# An antibody Fv against a Vibrio ABC-three component system protein

The target, ABC-three component system middle component 2 from Vibrio (possibly one domain of it): MEILANFSNEGVFNTELEAGVRAICVLNEIYPKAIDIDIILKSDYMIVYSSDFNGPESIHQHIPNRKFALDVRYQVVKNGLELMKNFDMVEVVPTSNGLAYRATESVSPYLRLMTSPYSKKLIHNASWVSNLINSEEILNW

The starting antibody Fv: VH: EVQLVQSGAEVKKPGSSVKVSCKASGYTFTEYLIHWVRQAPGQGLEWIGEIFPKDGWTKYNQKFKDRATLTVDKSTSTAYMELSSLRSEDTAVYYCAREGEYYLFNILVVWGQGTLVTVSS VL: DIQMTQSPSSVSASVGDRVTITCKASQSISKNLAWYQQKPGKSPKLLIYKVGNLQSGVPSRFSDSGSGTDFTLTISSLQPEDFATYFCQQALNSPLTFGGGTKVEIK

The predicted pose of the binder on its target:
């Protein structure tokens, strides 16, 4: 848990752990809803590059080849979700469309401890993405 | 077959409370949100709130948040709506309804038969 | 809160008529809309959700259209069992809100 709170090295944090933390931020905002990995992948990209979608300030610079970035991010996001499941931050929910993911009760208390400027920007962007999920605008992307 | 069966009609005096039950069957009770909606005689539908039976998470219409309490009993697959400090304008039919599956957020797919609550002095 | 304005409040029609009911949201809800049918003394019954998706068992004479703020429900050829009150509902945000209803009556 302490390792999740320390994101001072930006270049390293495009890792599986960082993707897992971004995922639980979104999942917490939509609780008790569950979403599949394809929506989580889109959410992950939108959180980081939000200004490309007329959203809040982006966390990272724009990557020119968006399609390639999403393919690479799929495995990172999948492994991040597995880490969060192992930390009891995510539960798997079977649906008629396959597997979906929901935040557990452990997420909200954990996120309240995240106070770094990076963490605050991340939570803000996740809140914006949650509105796109609730309006189903994210499905159009 | 998914069913929601509600408790019978009630007659209450102003200032009292009412607790309406909604027994669910035919599905996994803990995996779907239950909503409560009311309809005054000759009027439209008004959303009261929702509850997630797995952990008791709730969200209320701000209009009702100080008087409405939503609870569940997982062992009997039953949801409850309690409304306190009753007034004559609370006279209505109260419905429970189950939310749809994945991506049918806030779509009320299965409805209980309704419970008439009459508040009169 | 998102307000849903429904019109007309009532329609008097004959079997076989085409009936159109409109619903307007106070802000964009994209396609997050549901239509319900309610017969006297009965609970509401879901007809159509998310614009264009008929609930299982709903006859194909029921259809809807719209996106954003303006939506319509159409009954292409009214049948005796269609005399009921119809409600729209926005499904985007809490509190969930409903139109005032449209009562379809037989001439």
């Amino acid at each position: 848990m302490e390792i999740l709170a320390n994101f001072s090295n930006e270049g390293v944090f495009n890792t599986e752990l960082e993707a897992g933390v971004r995922a639980i931020c979104v999942l917490n905002e939509i609780y008790p809803k569950a979403i599949d990995i394809d929506i989580i992948l889109k959410s992950d990209y939108m959180i980081v590059y939000s200004s490309d979608f007329n959203g809040p300030e982006s966390i990272h610079q724009h990557i020119p080849n968006r399609k390639f970035a999403l393919d690479v991010r799929y495995q990172v996001v999948k492994n991040g979700l597995e880490l969060m499941k192992n930390f009891d931050m995510v539960e798997v929910v079977p649906t008629s469309n396959g597997l979906a993911y929901r935040a557990t009760e452990s997420v909200s208390p954990y996120l309240r401890l995240m106070t770094s400027p990076y963490s605050k920007k991340l939570i803000h962007n996740a809140s914006w993405v949650s509105n796109l999920i609730n309006s189903e605008e994210i499905l159009n992307w | 077959e998914v069913q929601l069966v509600q408790s019978g009609a009630e007659v209450k005096k102003p200032g009292s409370s009412v607790k309406v039950s909604c027994k669910a069957s035919g599905y996994t009770f803990t995996e779907y949100l239950i909503h409560w909606v009311r309809q005054a005689p000759g009027q439209g539908l008004e959303w009261i709130g929702e509850i997630f039976p797995k952990d008791g998470w709730t969200k209320y219409n701000q209009k009702f948040k100080d008087r409405a309490t939503l609870t569940v009993d997982k062992s009997t697959s039953t949801a409850y709506m309690e409304l306190s400090s009753l007034r004559s304008e609370d006279t209505a039919v109260y419905y429970c309804a189950r939310e749809g599956e994945y991506y049918l957020f806030n779509i009320l797919v299965v409805w209980g038969q309704g419970t008439l609550v009459t508040v009169s002095s | 809160d998102i307000q849903m304005t429904q019109s007309p409040s009532s329609v008097s029609a004959s079997v076989g008529d085409r009936v159109t009911i409109t619903c307007k949201a106070s802000q964009s809800i994209s396609k997050n809309l549901a239509w319900y049918q309610q017969k006297p003394g009965k609970s509401p019954k879901l007809l159509i959700y998310k614009v264009g998706n008929l609930q299982s068992g709903v006859p194909s004479r029921f259809s809807d259209s719209g996106s954003g703020t303006d939506f319509t429900l159409t009954i292409s050829s009214l049948q005796p069992e269609d005399f009921a009150t119809y409600f729209c509902q926005q499904a985007l945000n809490s509190p969930l809100t409903f139109g005032g209803g449209t009562k379809v009556e037989i001439k």

The site combines target loops around Tyr31 to Asp36 and Thr95 to Asn97, strand residues including Glu91 and Arg102, and a mostly helical stretch from Asn134 to Leu139. The antibody's heavy chain (HC) covers the loops and strands and reaches Leu139, while its light chain (LC) meets target Ser135 and Glu136.

Antibody residues are labelled HC or LC and numbered sequentially along each chain. All structures here are computer models, and the effects on binding are predicted from them, not measured.

## The central loop and its charged neighbours

The first mutant changes HC tyrosine 102 to histidine and HC tyrosine 103 to phenylalanine, and the result is a large predicted loss against the starting design. Both lie in CDR-H3, the antibody's central loop. HC Tyr102 originally nestles among target Ala34, Ile35, Thr95 and Ala100 and hydrogen bonds to the Asp36 backbone, while HC Tyr103 rests on target Leu139. The mutant cannot be placed reliably on the target. Histidine may be too short to do tyrosine's work, but neither replacement can be blamed alone.

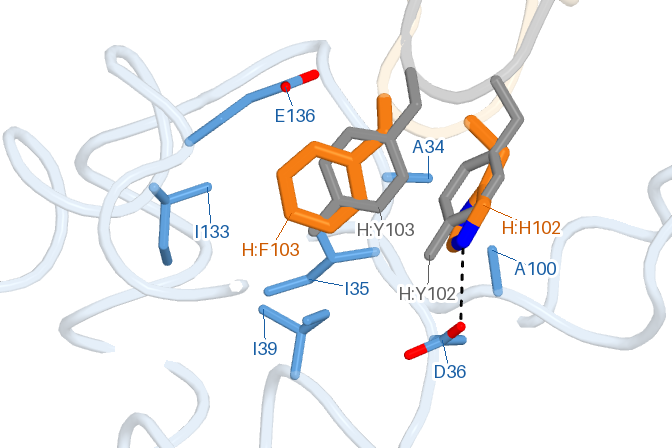
HC tyrosine 102 to histidine and tyrosine 103 to phenylalanine, with old side chains in gray, new ones in orange and target residues, including Ala34, Ile35, Asp36 and Ala100, in blue. Here and below, any dashes link polar atoms that lie close in one sampled model; a bond that most other predictions lack is treated as absent in the text.

Changing HC lysine 54 to tyrosine, in CDR-H2, brings a large predicted loss. The lysine forms a salt bridge with target Glu91, although it also lies near the positive Arg102. With tyrosine, the binding arrangement becomes uncertain. A neutral ring would remove attraction and repulsion alike, so the salt bridge may be worth more than the repulsion costs.

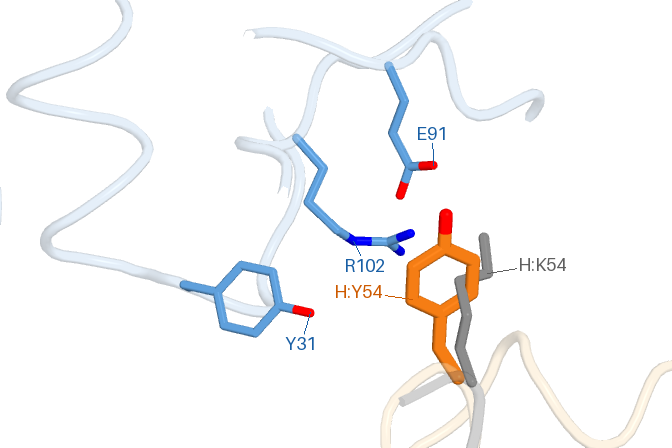
HC lysine 54 to tyrosine, overlaid on the earlier design's pose, near target Tyr31, Glu91 and Arg102.

Back in CDR-H3, HC phenylalanine 105 to glutamine gives a large predicted loss. The ring lies against target Lys33, whose long hydrocarbon stem offers a nonpolar surface despite its charged tip. No dependable complex emerges with glutamine, which is plausibly too polar for that surface.

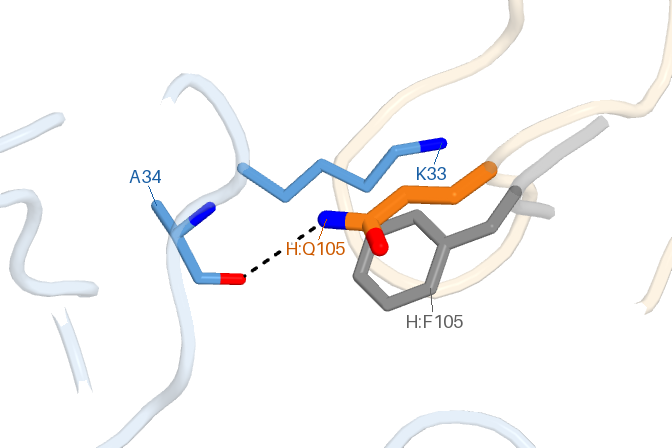
HC phenylalanine 105 to glutamine, beside target Lys33 and Ala34.

With HC phenylalanine 105 to asparagine, the predicted loss is again large. This shorter amide also leaves the antibody's placement unresolved, suggesting that hydrogen-bonding capacity is a poor substitute for the ring's contact with target Lys33.

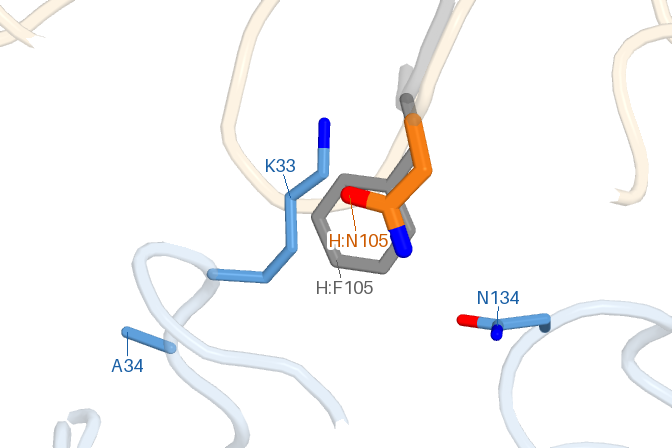
HC phenylalanine 105 to asparagine, with target Lys33, Ala34 and Asn134.

The replacement of HC tyrosine 103 to arginine yields a predicted gain. Arginine keeps the tyrosine's contact with target Leu139 and adds a salt bridge to Asp36. Its aliphatic stem and positive tip seem to suit a spot where nonpolar and acidic groups adjoin. This mutant becomes the best design so far, and HC Arg103 is carried forward.

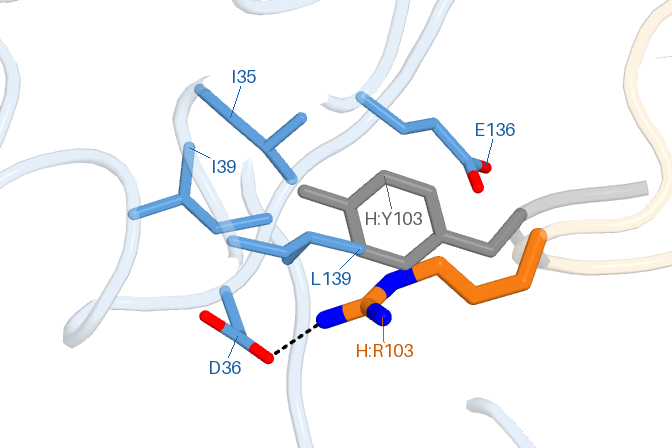
HC tyrosine 103 to arginine, among target Ile35, Asp36, Ile39, Glu136 and Leu139.

## CDR-H2 and the opposite flank

Combining HC lysine 54 to glutamine with LC leucine 92 to asparagine produces a large predicted loss against the best design so far. Beforehand, the lysine pairs with target Glu91 and the CDR-L3 leucine touches target Ser135. Afterwards, the model is too uncertain to assign contacts. The result fits a need for positive charge at HC 54, although the LC replacement may contribute.

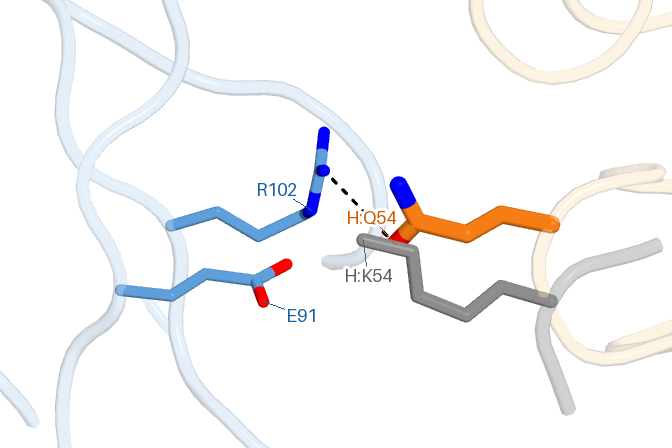
HC lysine 54 to glutamine, facing target Glu91 and Arg102.

Another double mutant, HC phenylalanine 52 to tryptophan with LC lysine 50 to asparagine, shows a large predicted loss. The CDR-H2 phenylalanine fits against target Tyr31, Pro32 and Arg102, and the CDR-L2 lysine forms a salt bridge with target Glu136. The mutant has no trustworthy binding geometry. Crowding by the larger ring, removal of the charge, or both could be responsible.

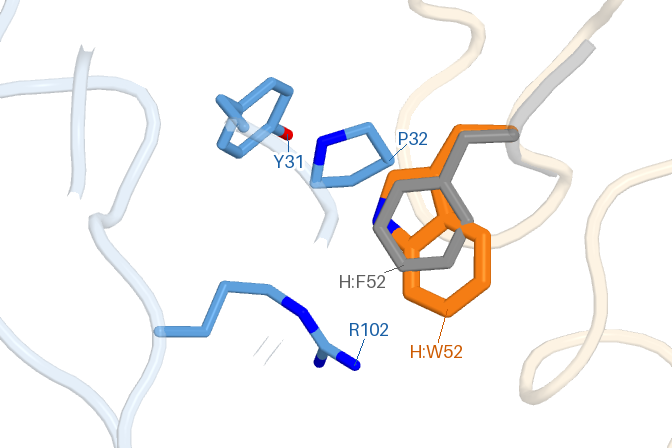
HC phenylalanine 52 to tryptophan, beside target Tyr31, Pro32 and Arg102.

For HC aspartate 55 to tryptophan, the outcome is a large predicted loss. This CDR-H2 aspartate touches and hydrogen bonds to target Tyr31, but sits close to the similarly charged Glu105. Tryptophan removes the charge, yet the modelled complex becomes unreliable, perhaps because so bulky a ring cannot preserve the fit against target Tyr31.

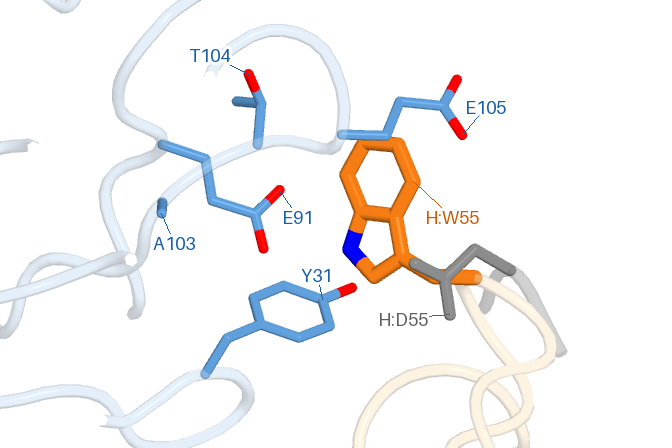
HC aspartate 55 to tryptophan, overlaid on the earlier design's pose, with target residues including Tyr31, Glu91 and Glu105.

At the same position, HC aspartate 55 to serine delivers a predicted gain. Serine retains the hydrogen bond to target Tyr31 and rests against Glu105 without charge repulsion. Read alongside tryptophan, this suggests that removing the charge helps when the side chain stays small and polar. HC Ser55 joins HC Arg103 in the best design so far.

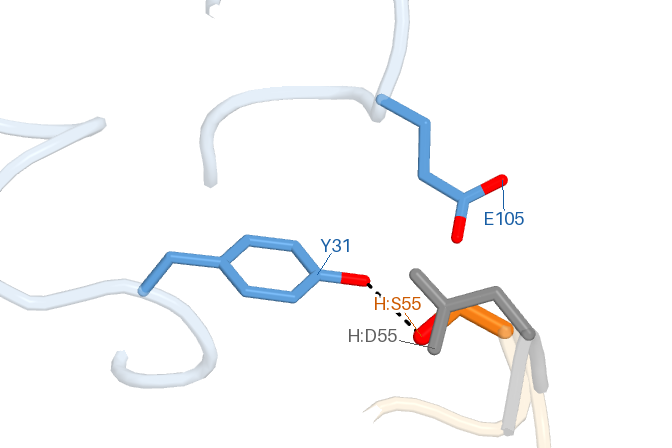
HC aspartate 55 to serine, with target Tyr31 and Glu105.

## The light-chain edge

In CDR-L3, LC serine 94 to alanine leaves predicted binding about the same. Neither side chain engages the target consistently. Elsewhere, HC Arg103 loses its contact with target Leu139, with no evident cost. The replacement is not kept.

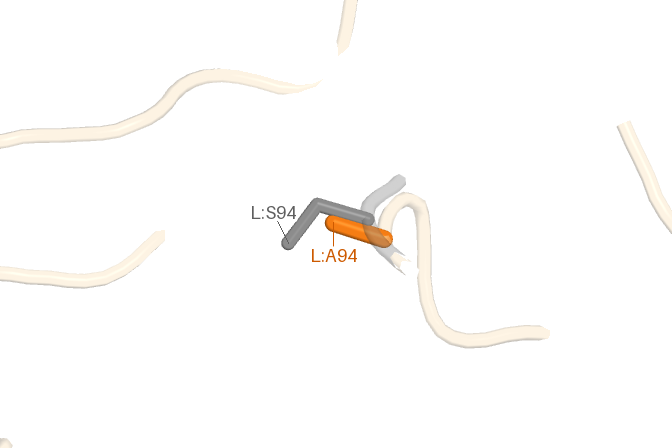
LC serine 94 to alanine, with no target residue near enough to be drawn.

Changing LC lysine 50 to tyrosine leads to a predicted loss. The salt bridge to target Glu136 disappears, and tyrosine finds no lasting contact in its place. Because this replacement is made alone, it supports the value of the charge pair more directly than the earlier double mutant does.

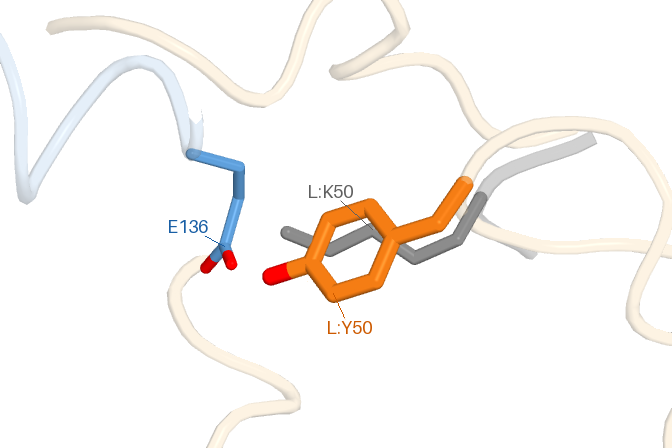
LC lysine 50 to tyrosine, near target Glu136.

## Around target Pro32, Lys33 and Ser135

The mutant with HC phenylalanine 105 to leucine incurs a large predicted loss. Leucine still lies against target Lys33, so the contacts alone do not explain the result. Together with glutamine and asparagine, it suggests that the position needs the broad, flat face of a ring, and that being hydrophobic is not enough.

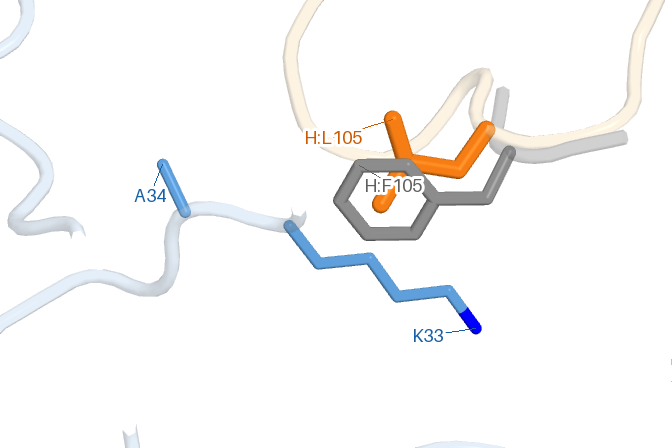
HC phenylalanine 105 to leucine, beside target Lys33 and Ala34.

From HC phenylalanine 52 to tyrosine comes a large predicted loss. The ring still meets target Tyr31, Pro32 and Arg102, and even adds a hydrogen bond to Arg102. Elsewhere, however, HC Glu31 comes near the negative target Glu91, and LC Asn32 loses its hydrogen bond to the target Ser135 backbone. Accommodating the hydroxyl may shift the whole antibody, a reading consistent with the earlier tryptophan mutant. A new hydrogen bond has to be weighed against changes across the interface.

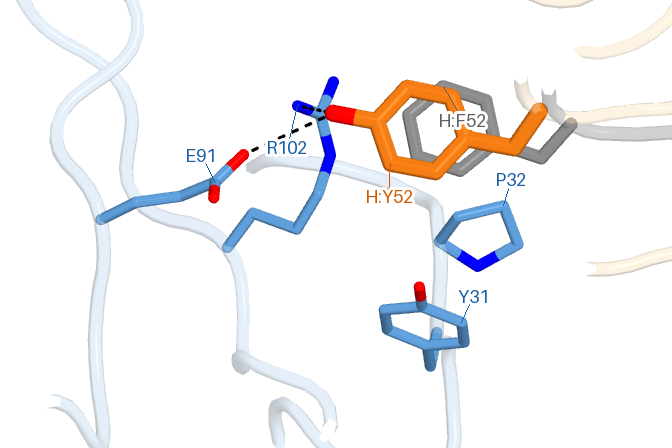
HC phenylalanine 52 to tyrosine, among target Tyr31, Pro32, Glu91 and Arg102.

Together, HC leucine 104 to asparagine and LC asparagine 32 to glutamine give a predicted gain. The CDR-L1 glutamine preserves the hydrogen bond to the target Ser135 backbone and now also packs against that residue. LC Leu92 picks up target Asn134, while HC Tyr102 lets go of target Ala34. HC 104 has no persistent target contact before or after. Glutamine's longer reach may help, but HC Asn104 could influence the shape of CDR-H3, so the credit cannot be divided. Both replacements enter the best design so far.

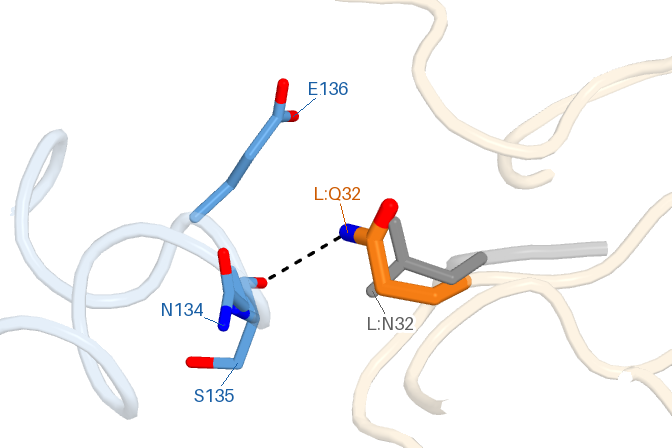
LC asparagine 32 to glutamine, beside target Asn134, Ser135 and Glu136.

In CDR-H1, HC leucine 33 to phenylalanine results in a large predicted loss. Leucine sits against target Pro32, whereas the mutant has no well-defined position on the target. The larger, more rigid ring may overfill the space beside the proline, and leucine is retained.

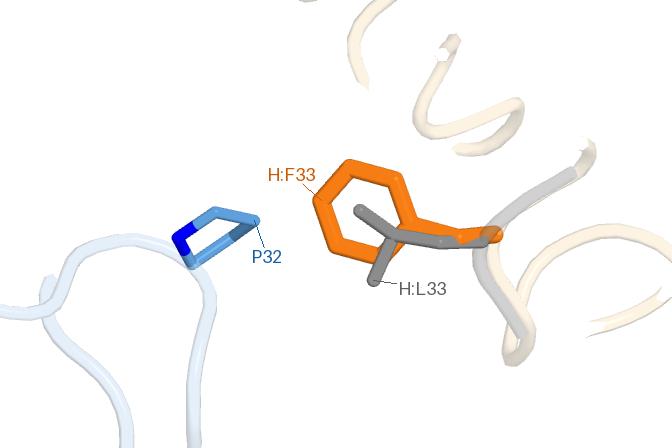
HC leucine 33 to phenylalanine, next to target Pro32.

## The interface as a whole

The best design overall carries HC Ser55, HC Arg103, HC Asn104 and LC Gln32. It shows a large predicted gain over the start, and its interface is modelled with confidence.

Its sequence: VH: EVQLVQSGAEVKKPGSSVKVSCKASGYTFTEYLIHWVRQAPGQGLEWIGEIFPKSGWTKYNQKFKDRATLTVDKSTSTAYMELSSLRSEDTAVYYCAREGEYRNFNILVVWGQGTLVTVSS VL: DIQMTQSPSSVSASVGDRVTITCKASQSISKQLAWYQQKPGKSPKLLIYKVGNLQSGVPSRFSDSGSGTDFTLTISSLQPEDFATYFCQQALNSPLTFGGGTKVEIK

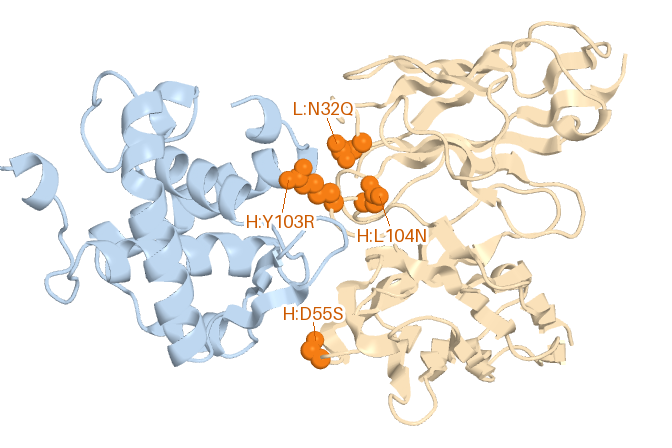
The whole final complex, with the target in pale blue, the antibody in pale orange and side chains that differ from the start as orange spheres.

The predictions favor a closely fitted nonpolar core: leucine at HC 33 against target Pro32, phenylalanine at HC 52 against target Pro32 and Arg102, and phenylalanine at HC 105 along target Lys33. HC Tyr102 packs broadly and hydrogen bonds to target Asp36, so it appears worth keeping, although it is never replaced alone. HC Trp57 on target Tyr31 and Pro32, and HC Glu31 paired with target Arg102, persist but are untested.

Around that core, the models prefer lysines at HC 54 and LC 50, facing target Glu91 and Glu136, and a small, neutral hydrogen-bonding residue at HC 55. Arginine is favored at HC 103, though its salt bridge to target Asp36 is not among the final design's contacts. LC Gln32, beside LC Leu92 at target Ser135, is supported only in combination with HC Asn104.

The predictions argue against enlarging the side chains that meet target Pro32, trading the HC 105 ring for an amide or leucine, neutralizing either salt-bridging lysine, and placing bulk or negative charge beside target Glu105.